Nanobody mutations against a Cyclobacterium carbonic anhydrase

The target is a carbonic anhydrase from Cyclobacterium, possibly one domain of the full protein. Enzymes of this family interconvert carbon dioxide and bicarbonate. The binder is a nanobody of 115 residues, numbered sequentially along the chain shown.

Target sequence: MQKNLYLVCPLGFAESYIQRKFGLHHYFLTALGSVFRFQEVRFVEAVVEFLKNGPIAQIILVHNLDCPLKKKIVNHSRELDSYAEKELFELYIDHYYRINPLESEQEKVRELALLHIGSLCQKLARHPLIEGVLREEGIGIGGMLIDPPCQKLEAVPVEAWKPSAISIS

Starting nanobody: QVQLVESGGGLVQAGGSLRLSCAASGFTGSPELGAWYRQAPGKEREWVAAIIIDVGIIKYADSVKGRFTISRDNAKNTVYLQMNSLKPEDTAVYYCYVATKRSYWGQGTQVTVSA

Here is the predicted structure of the unmutated complex.
Amino acid sequence: MQKNLYLVCPLGFAESYIQRKFGLHHYFLTALGSVFRFQEVRFVEAVVEFLKNGPIAQIILVHNLDCPLKKKIVNHSRELDSYAEKELFELYIDHYYRINPLESEQEKVRELALLHIGSLCQKLARHPLIEGVLREEGIGIGGMLIDPPCQKLEAVPVEAWKPSAISIS
Amino acid sequence: QVQLVESGGGLVQAGGSLRLSCAASGFTGSPELGAWYRQAPGKEREWVAAIIIDVGIIKYADSVKGRFTISRDNAKNTVYLQMNSLKPEDTAVYYCYVATKRSYWGQGTQVTVSA
């Protein structure tokens, strides 16, 4: 039975929703707002060891459309309290012209989530310590938007190897 | 058409101050966001400060909070970055960023803080 590693935010019931949808045999890596610190060597070393001890078929980048942190960012909250919020704000201002003209909070959060998936994909696929393990173990990267209250799930295409189209352009 | 002209960079001793300016012209609409980024040698570009112009919301990176102040002059269409209590780790090329319906970047201005 193939096992995936889902990268999720602990907020918004993503883990339990995915378990109900896809089974209990999958692995989860959690970080607030789905903001992972791939610049930290000890964290990356732990991820590499986990991937080598697989089998892991895919890493799936999961973002909740009901994310309170992304809502805070697109609504121009005056307080940014966490590392995750500050990283999301940087991503938001880099793409302000694409996000801000959108009509609804829901559309803005969705666009920010798509951009975030692309950014995470690049951080994984281009990481000096991770990229080799992905290639050697044949591990794919996928993206997913979820809205558990509305029972919605959308697969998001990510570039498997040359990643500049979604997150940079 | 759209031009961002940066000025105010240079060499300064630790503990000193500099004021960066970014004069913006040629927009078809009003700028909605102004920001400063910086990039030190061998590092990724990072945001430093941002102002969401219409609502007056200002944000700072933790590394500069309390030392740097972003502001703007609507009449001159200019965004400023006042940098106080400068440290050697503030050494970088500083880029102006302005958003309307598109992103615009300045050419960058070097700030060097000597120990």

The starting design was modelled against a largely helical surface, rich in aromatic residues, and a neighboring loop. On the target, F89, E90, I93, D94, Y96 and Y97 lie in helices, while H76, R78 and L80 lie in the loop. From the binder's CDR1, E32 packed on Y96 and hydrogen-bonded to N100, and L33 sat against I93 and Y96. In CDR2, I52 touched H76 and F89, A50 covered F89 and I93, I57 met H76 and R78, and K59 reached the backbone of R78. CDR3 contributed A99 against Y96 and S103 against Y97. Framework residues helped too: W47 packed on F89, E90 and I93, Y37 hydrogen-bonded to D94, and D62 formed a salt bridge with K86.

Every structure here, and every gain, loss or tie in binding, is a computed estimate and not a laboratory measurement. Each variant was compared with the best design so far, called the parent.

Trial 1. I52Y was evaluated for its effect on binding to the target, and the predicted call was unfavorable. I52, in CDR2, had rested its aliphatic side chain on the target's H76 and F89. No reliable model of the tyrosine's contacts was available. One inference is that the larger, more polar side chain was not accommodated in this context. The parent stayed as it was.

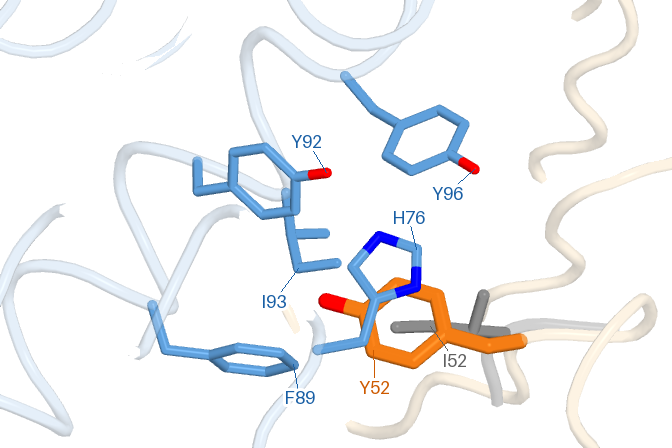
Close-up of I52Y, with the old side chain in gray, the new one in orange and the target's H76, F89, Y92, I93 and Y96 in blue. Dashes in these pictures mark polar contacts in a single prediction; the text follows the consensus of the predictions, so the two can differ.

Trial 2. Carrying I52T+S103L, the binder was predicted to bind worse than the parent. I52 had packed on the target's H76 and F89, and S103, in CDR3, on its Y97. The contacts of the new side chains could not be modelled with confidence. Threonine is smaller and more polar than isoleucine, so weaker packing at position 52 is a plausible cause, but leucine at 103 changed at the same time and the two effects cannot be separated. Neither mutation was kept.

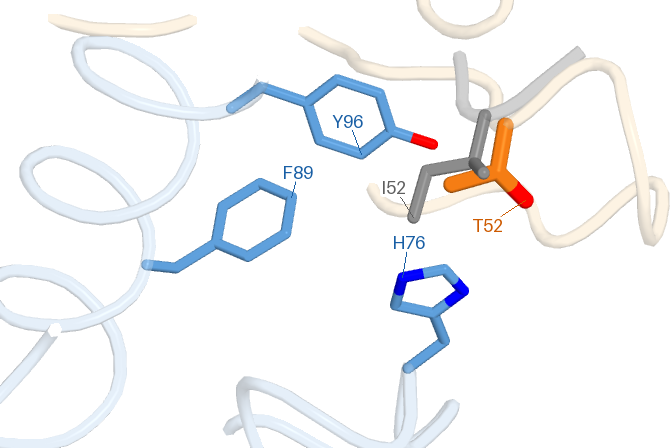
Close-up of I52T, with the target's H76, F89 and Y96 drawn.

Trial 3. Swap in E32P and the binder ended up, by prediction, weaker than the parent. E32, in CDR1, had packed on the target's Y96 and hydrogen-bonded to N100. Proline's side chain can neither form that hydrogen bond nor carry a charge, which probably contributed to the loss, although the new contacts were not resolved. The glutamate remained.

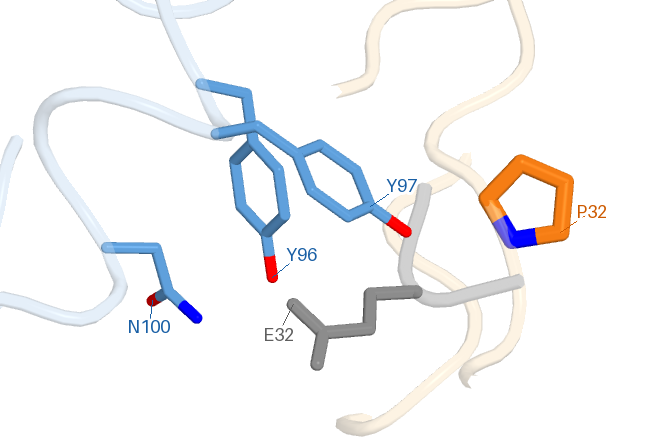
Close-up of E32P, with the target's Y96, Y97 and N100 drawn.

Trial 4. What the P31K+I52Y variant did to predicted binding, relative to the parent, was improve it. P31, in CDR1, had made no lasting contact with the target, and its lysine replacement came only lightly near Y96 and N100. In CDR2, Y52 kept the isoleucine's contacts with H76 and F89 and added Y92 and Y96. An aromatic side chain suits such an aromatic patch, a likely part of the gain. Yet I52Y alone had been predicted to weaken binding, so the tyrosine cannot take the credit by itself, and P31K was not tested alone. Both mutations were carried forward.

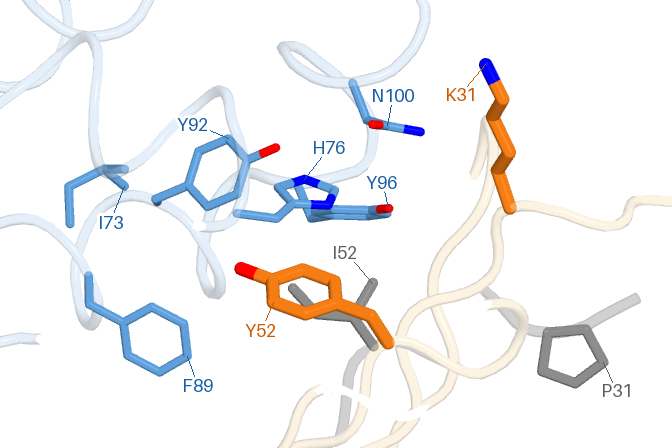
Close-up of P31K+I52Y, with the target's I73, H76, F89, Y92, Y96 and N100 drawn.

Trial 5. Variant Y52V+R102K was annotated as strongly affinity-lowering, again by prediction. Y52 had been packing on the target's H76, F89, Y92 and Y96, while R102, in CDR3, only grazed Y97. No trustworthy contacts were available for either replacement. Valine is small and has no ring, so lost aromatic packing is the likelier explanation; lysine at least preserved the positive charge at 102. Still, the pair was tested only together. The parent was unchanged.

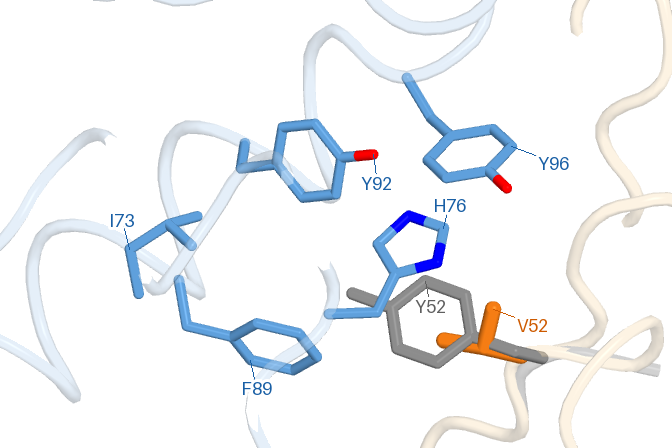
Close-up of Y52V, with the target's I73, H76, F89, Y92 and Y96 drawn.

Trial 6. For the E32P variant, now made in the parent carrying K31 and Y52, predicted affinity for the target rose sharply. E32 no longer held its hydrogen bond to N100 in this parent and had only a slight contact with Y96, so there was less to lose than in trial 3. P32 itself made no lasting contact. Nearby, the backbone of S30 gained a hydrogen bond to N100, while Y52 gave up Y96 but kept H76, F89 and Y92. K31 also came close to the target's K108, a pairing of like charges that should not help. The new hydrogen bond may have contributed, but these contacts do not fully explain so large a gain. P32 joined the parent.

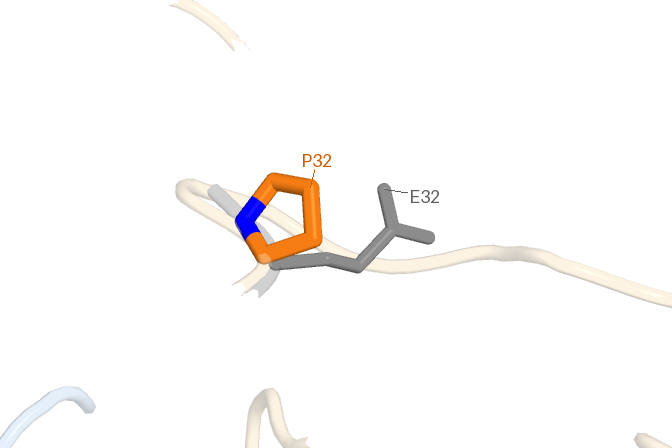
Close-up of E32P in the later parent, with no target residue close enough to be drawn.

Trial 7. Y52R+Y97E was evaluated for its effect on binding to the target, and the predicted call was strongly unfavorable. Y52 had packed on H76, F89 and Y92, and the side chain of Y97, in CDR3, had hydrogen-bonded to the backbone of the target's I93. The replacements had no dependable modelled contacts. Both swaps exchanged an aromatic ring for a flexible charged chain, which probably suits this surface poorly, though the trial cannot say which mattered more. Neither was kept.

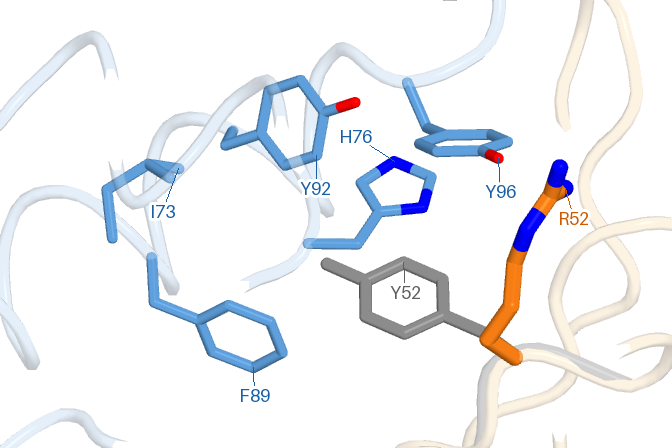
Close-up of Y52R laid onto the earlier design's pose, with the target's I73, H76, F89, Y92 and Y96 drawn.

Trial 8. Carrying S30N+Y52T, the binder was predicted to bind far worse than the parent. S30 had hydrogen-bonded to N100 through its backbone, so changing its side chain need not have removed that bond directly. Y52 had packed on H76, F89 and Y92, and threonine offers no ring to replace that contact. This makes position 52 the likelier source of the loss, but the mutations were not separated and the new contacts were unclear. The parent stood.

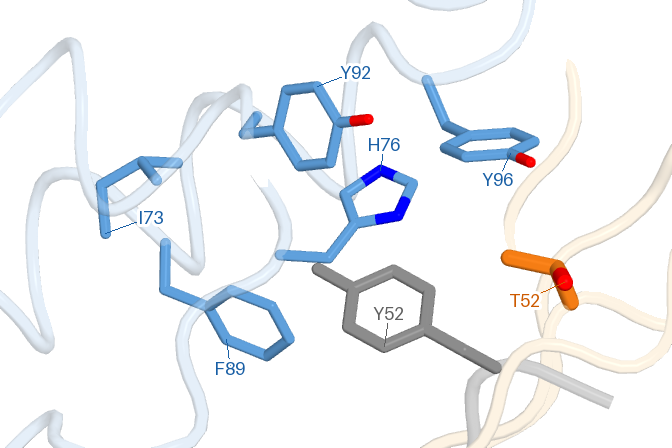
Close-up of Y52T, with the target's I73, H76, F89, Y92 and Y96 drawn.

Trial 9. Swap in Y52I+I53V and the binder ended up, by prediction, much weaker than the parent. I53, in CDR2, had no lasting target contact, and valine is a close relative of isoleucine. Y52, by contrast, had packed on H76, F89 and Y92. Losing its ring is therefore the more plausible cause, though neither new side chain could be placed confidently and the pair was not split. Both mutations were dropped.

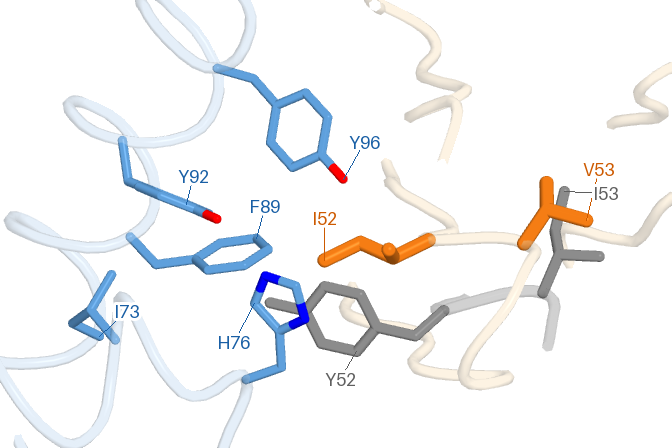
Close-up of Y52I+I53V, with the target's I73, H76, F89, Y92 and Y96 drawn.

Trial 10. What the K31Y+Y52D variant did to predicted binding, relative to the parent, was reduce it severely. K31 had hydrogen-bonded to Y96 through its backbone, with its charge near that of the target's K108. Y52 had packed on H76, F89 and Y92. Aspartate is small, charged and without a ring, a poor substitute for that packing, but K31Y may also have contributed. The model did not settle the new contacts. The parent kept K31 and Y52.

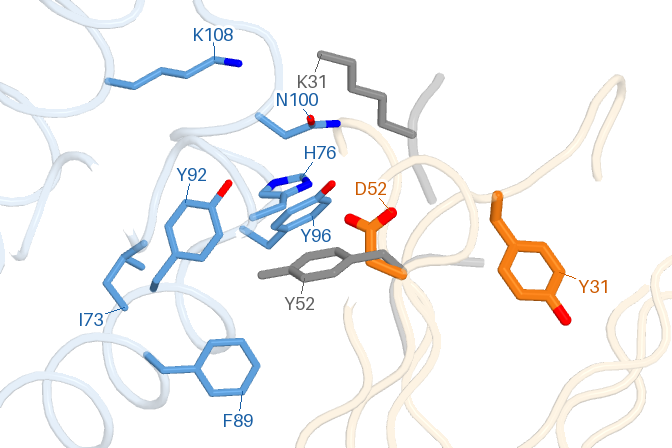
Close-up of K31Y+Y52D laid onto the earlier design's pose, with the target's I73, H76, F89, Y92, Y96, N100 and K108 drawn.

Trial 11. Variant R102P+S103T was annotated as strongly affinity-lowering by prediction. Both residues are in CDR3 and near the target's Y97: R102 touched it lightly and S103 packed on it. Those modest contacts do not account for so large a loss. Proline restricts the backbone, so a disturbed loop is possible, but the replacements' contacts were uncertain and the mutations were inseparable. Neither was retained.

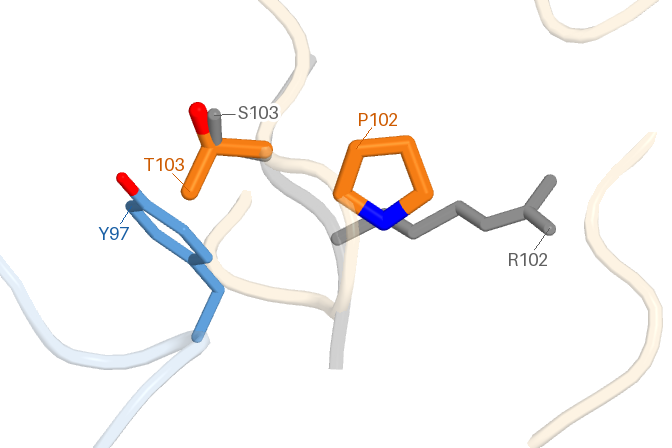
Close-up of R102P+S103T laid onto the earlier design's pose, with the target's Y97 drawn.

Trial 12. For the K31S variant, predicted affinity for the target fell steeply relative to the parent. Serine removed the positive charge near K108, which might have been expected to help. Instead, the modelled pose shifted. The backbone hydrogen bonds from position 31 to Y96 and from S30 to N100 disappeared, as did packing of the binder's K101 on the target's P101. Losing that group of contacts probably outweighed any relief from charge repulsion. K31 was kept.

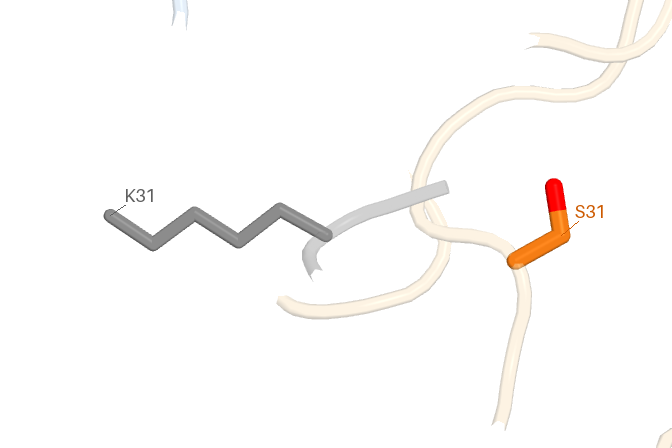
Close-up of K31S, with the old binder laid onto the new pose and no target residue close enough to be drawn.

Trial 13. R102D+S103A was evaluated for its effect on binding to the target, and the predicted call was favorable. D102 still touched Y97 only lightly, and A103 still packed on it, as the serine had. Elsewhere in CDR3, the backbone of T100 gained a hydrogen bond to the target's N100, which may explain part of the gain. The mutations were not tested separately, so neither earns the credit. Both were carried forward.

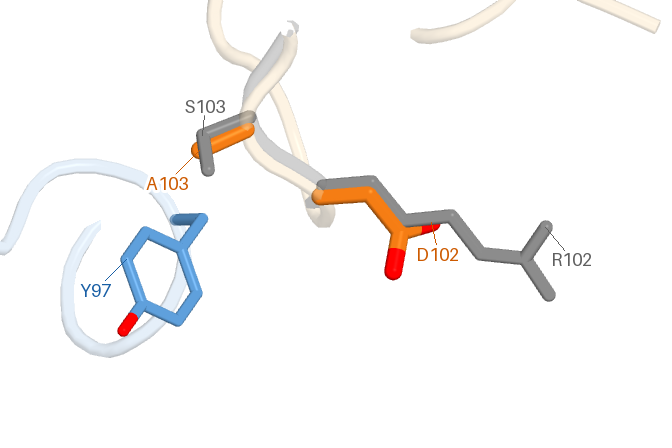
Close-up of R102D+S103A, with the target's Y97 drawn.

Trial 14. Carrying L33I+Y97D, the binder was predicted to bind far worse than the parent. L33, in CDR1, had packed on the target's I93 and Y96. Y97 had packed on I93 while its side chain hydrogen-bonded to that residue's backbone. Isoleucine remains hydrophobic, whereas aspartate removes a ring and adds a charge, so Y97D looks the more disruptive. That is only an inference, since the two came together and their contacts were not resolved. The parent was unchanged.

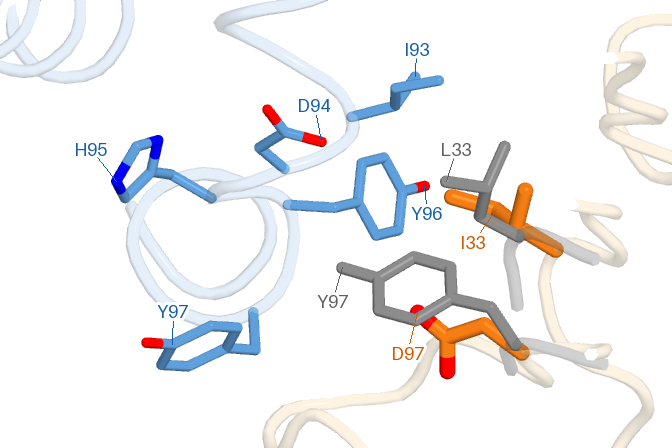
Close-up of L33I+Y97D laid onto the earlier design's pose, with the target's I93, D94, H95, Y96 and Y97 drawn.

Trial 15. Swap in L33D+Y52P and the binder ended up, by prediction, much weaker than the parent. L33 had packed on I93 and Y96, and Y52 on H76, F89 and Y92. Aspartate puts a charge where a hydrophobic side chain had been, and proline lacks the aromatic ring. Either could plausibly hurt, but the trial does not divide the loss, and no firm contacts were available for the replacements. L33 and Y52 stayed.

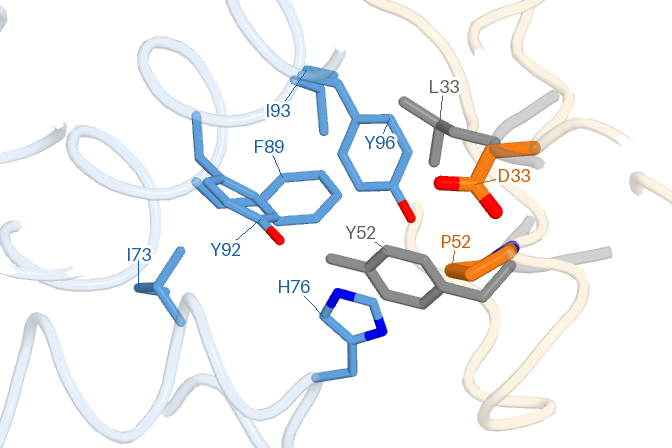
Close-up of L33D+Y52P laid onto the earlier design's pose, with the target's I73, H76, F89, Y92, I93 and Y96 drawn.

Trial 16. What the Y52L variant did to predicted binding, relative to the parent, was reduce it severely. L52 still packed on H76 but lost F89 and Y92. I57 gained a contact with H76, while the backbone hydrogen bonds from S30 and T100 to N100 were lost, and K31 moved away from K108. Because this mutation was tested alone, it shows that leucine's hydrophobicity did not replace tyrosine here; the missing aromatic ring is the likely reason. Y52 was retained.

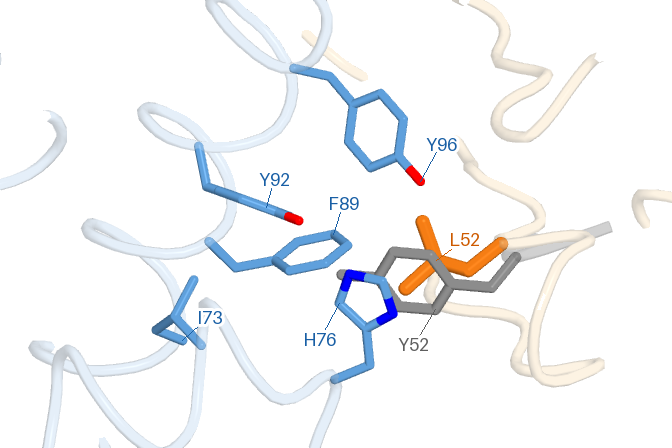
Close-up of Y52L, with the target's I73, H76, F89, Y92 and Y96 drawn.

The overall best was the variant from trial 13, which differs from the start by P31K, E32P, I52Y, R102D and S103A. It was predicted to bind far better than the starting design, with moderate confidence in its modelled interface.

Final nanobody: QVQLVESGGGLVQAGGSLRLSCAASGFTGSKPLGAWYRQAPGKEREWVAAIYIDVGIIKYADSVKGRFTISRDNAKNTVYLQMNSLKPEDTAVYYCYVATKDAYWGQGTQVTVSA

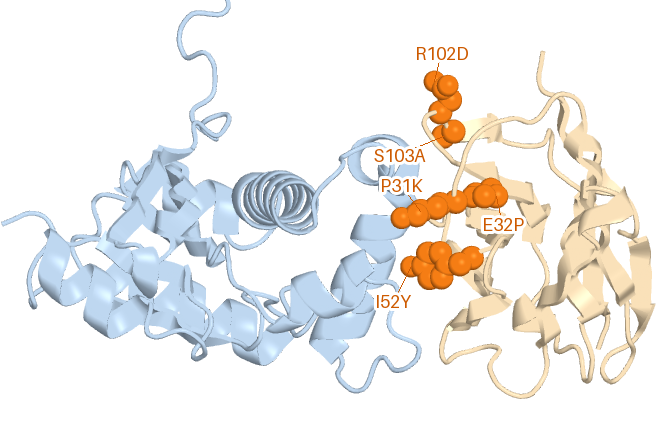
The whole final complex, with the target in pale blue, the binder in pale orange and the side chains that differ from the start as orange spheres.

For this target, the predictions favor a binder that lays aromatic and hydrophobic side chains over the patch formed by F89, Y92, I93 and Y96, with polar contacts around it. Position 52 gives the clearest lesson. Once K31 was present, tyrosine was favored there, and every replacement tried, whether aliphatic, polar, charged or proline, came with a large predicted loss. Only leucine was tested alone, however, and tyrosine without K31 was unfavorable in the starting design.

At position 31, the predictions favor lysine over serine, apparently through the arrangement of the loop more than through its charge, which lies near K108. Proline at 32 depended on context: unfavorable at first, then strongly favorable beside K31 and Y52. At 33 and 97, the modelled contacts support a hydrophobic side chain and a tyrosine respectively. Acidic replacements there accompanied large losses, but always with a second mutation. Near Y97, the D102 and A103 pair was favored, with the individual contributions unknown.

W47, A50, I57 and A99 supply further packing, Y37 bonds to D94, K59 reaches the backbone of S77 and R78, and D62 pairs with K86. These positions were never varied, so their importance rests on modelled contacts alone. The safest course is to preserve them, avoid replacing the ring at 52, and retest promising mutations when their neighbors change.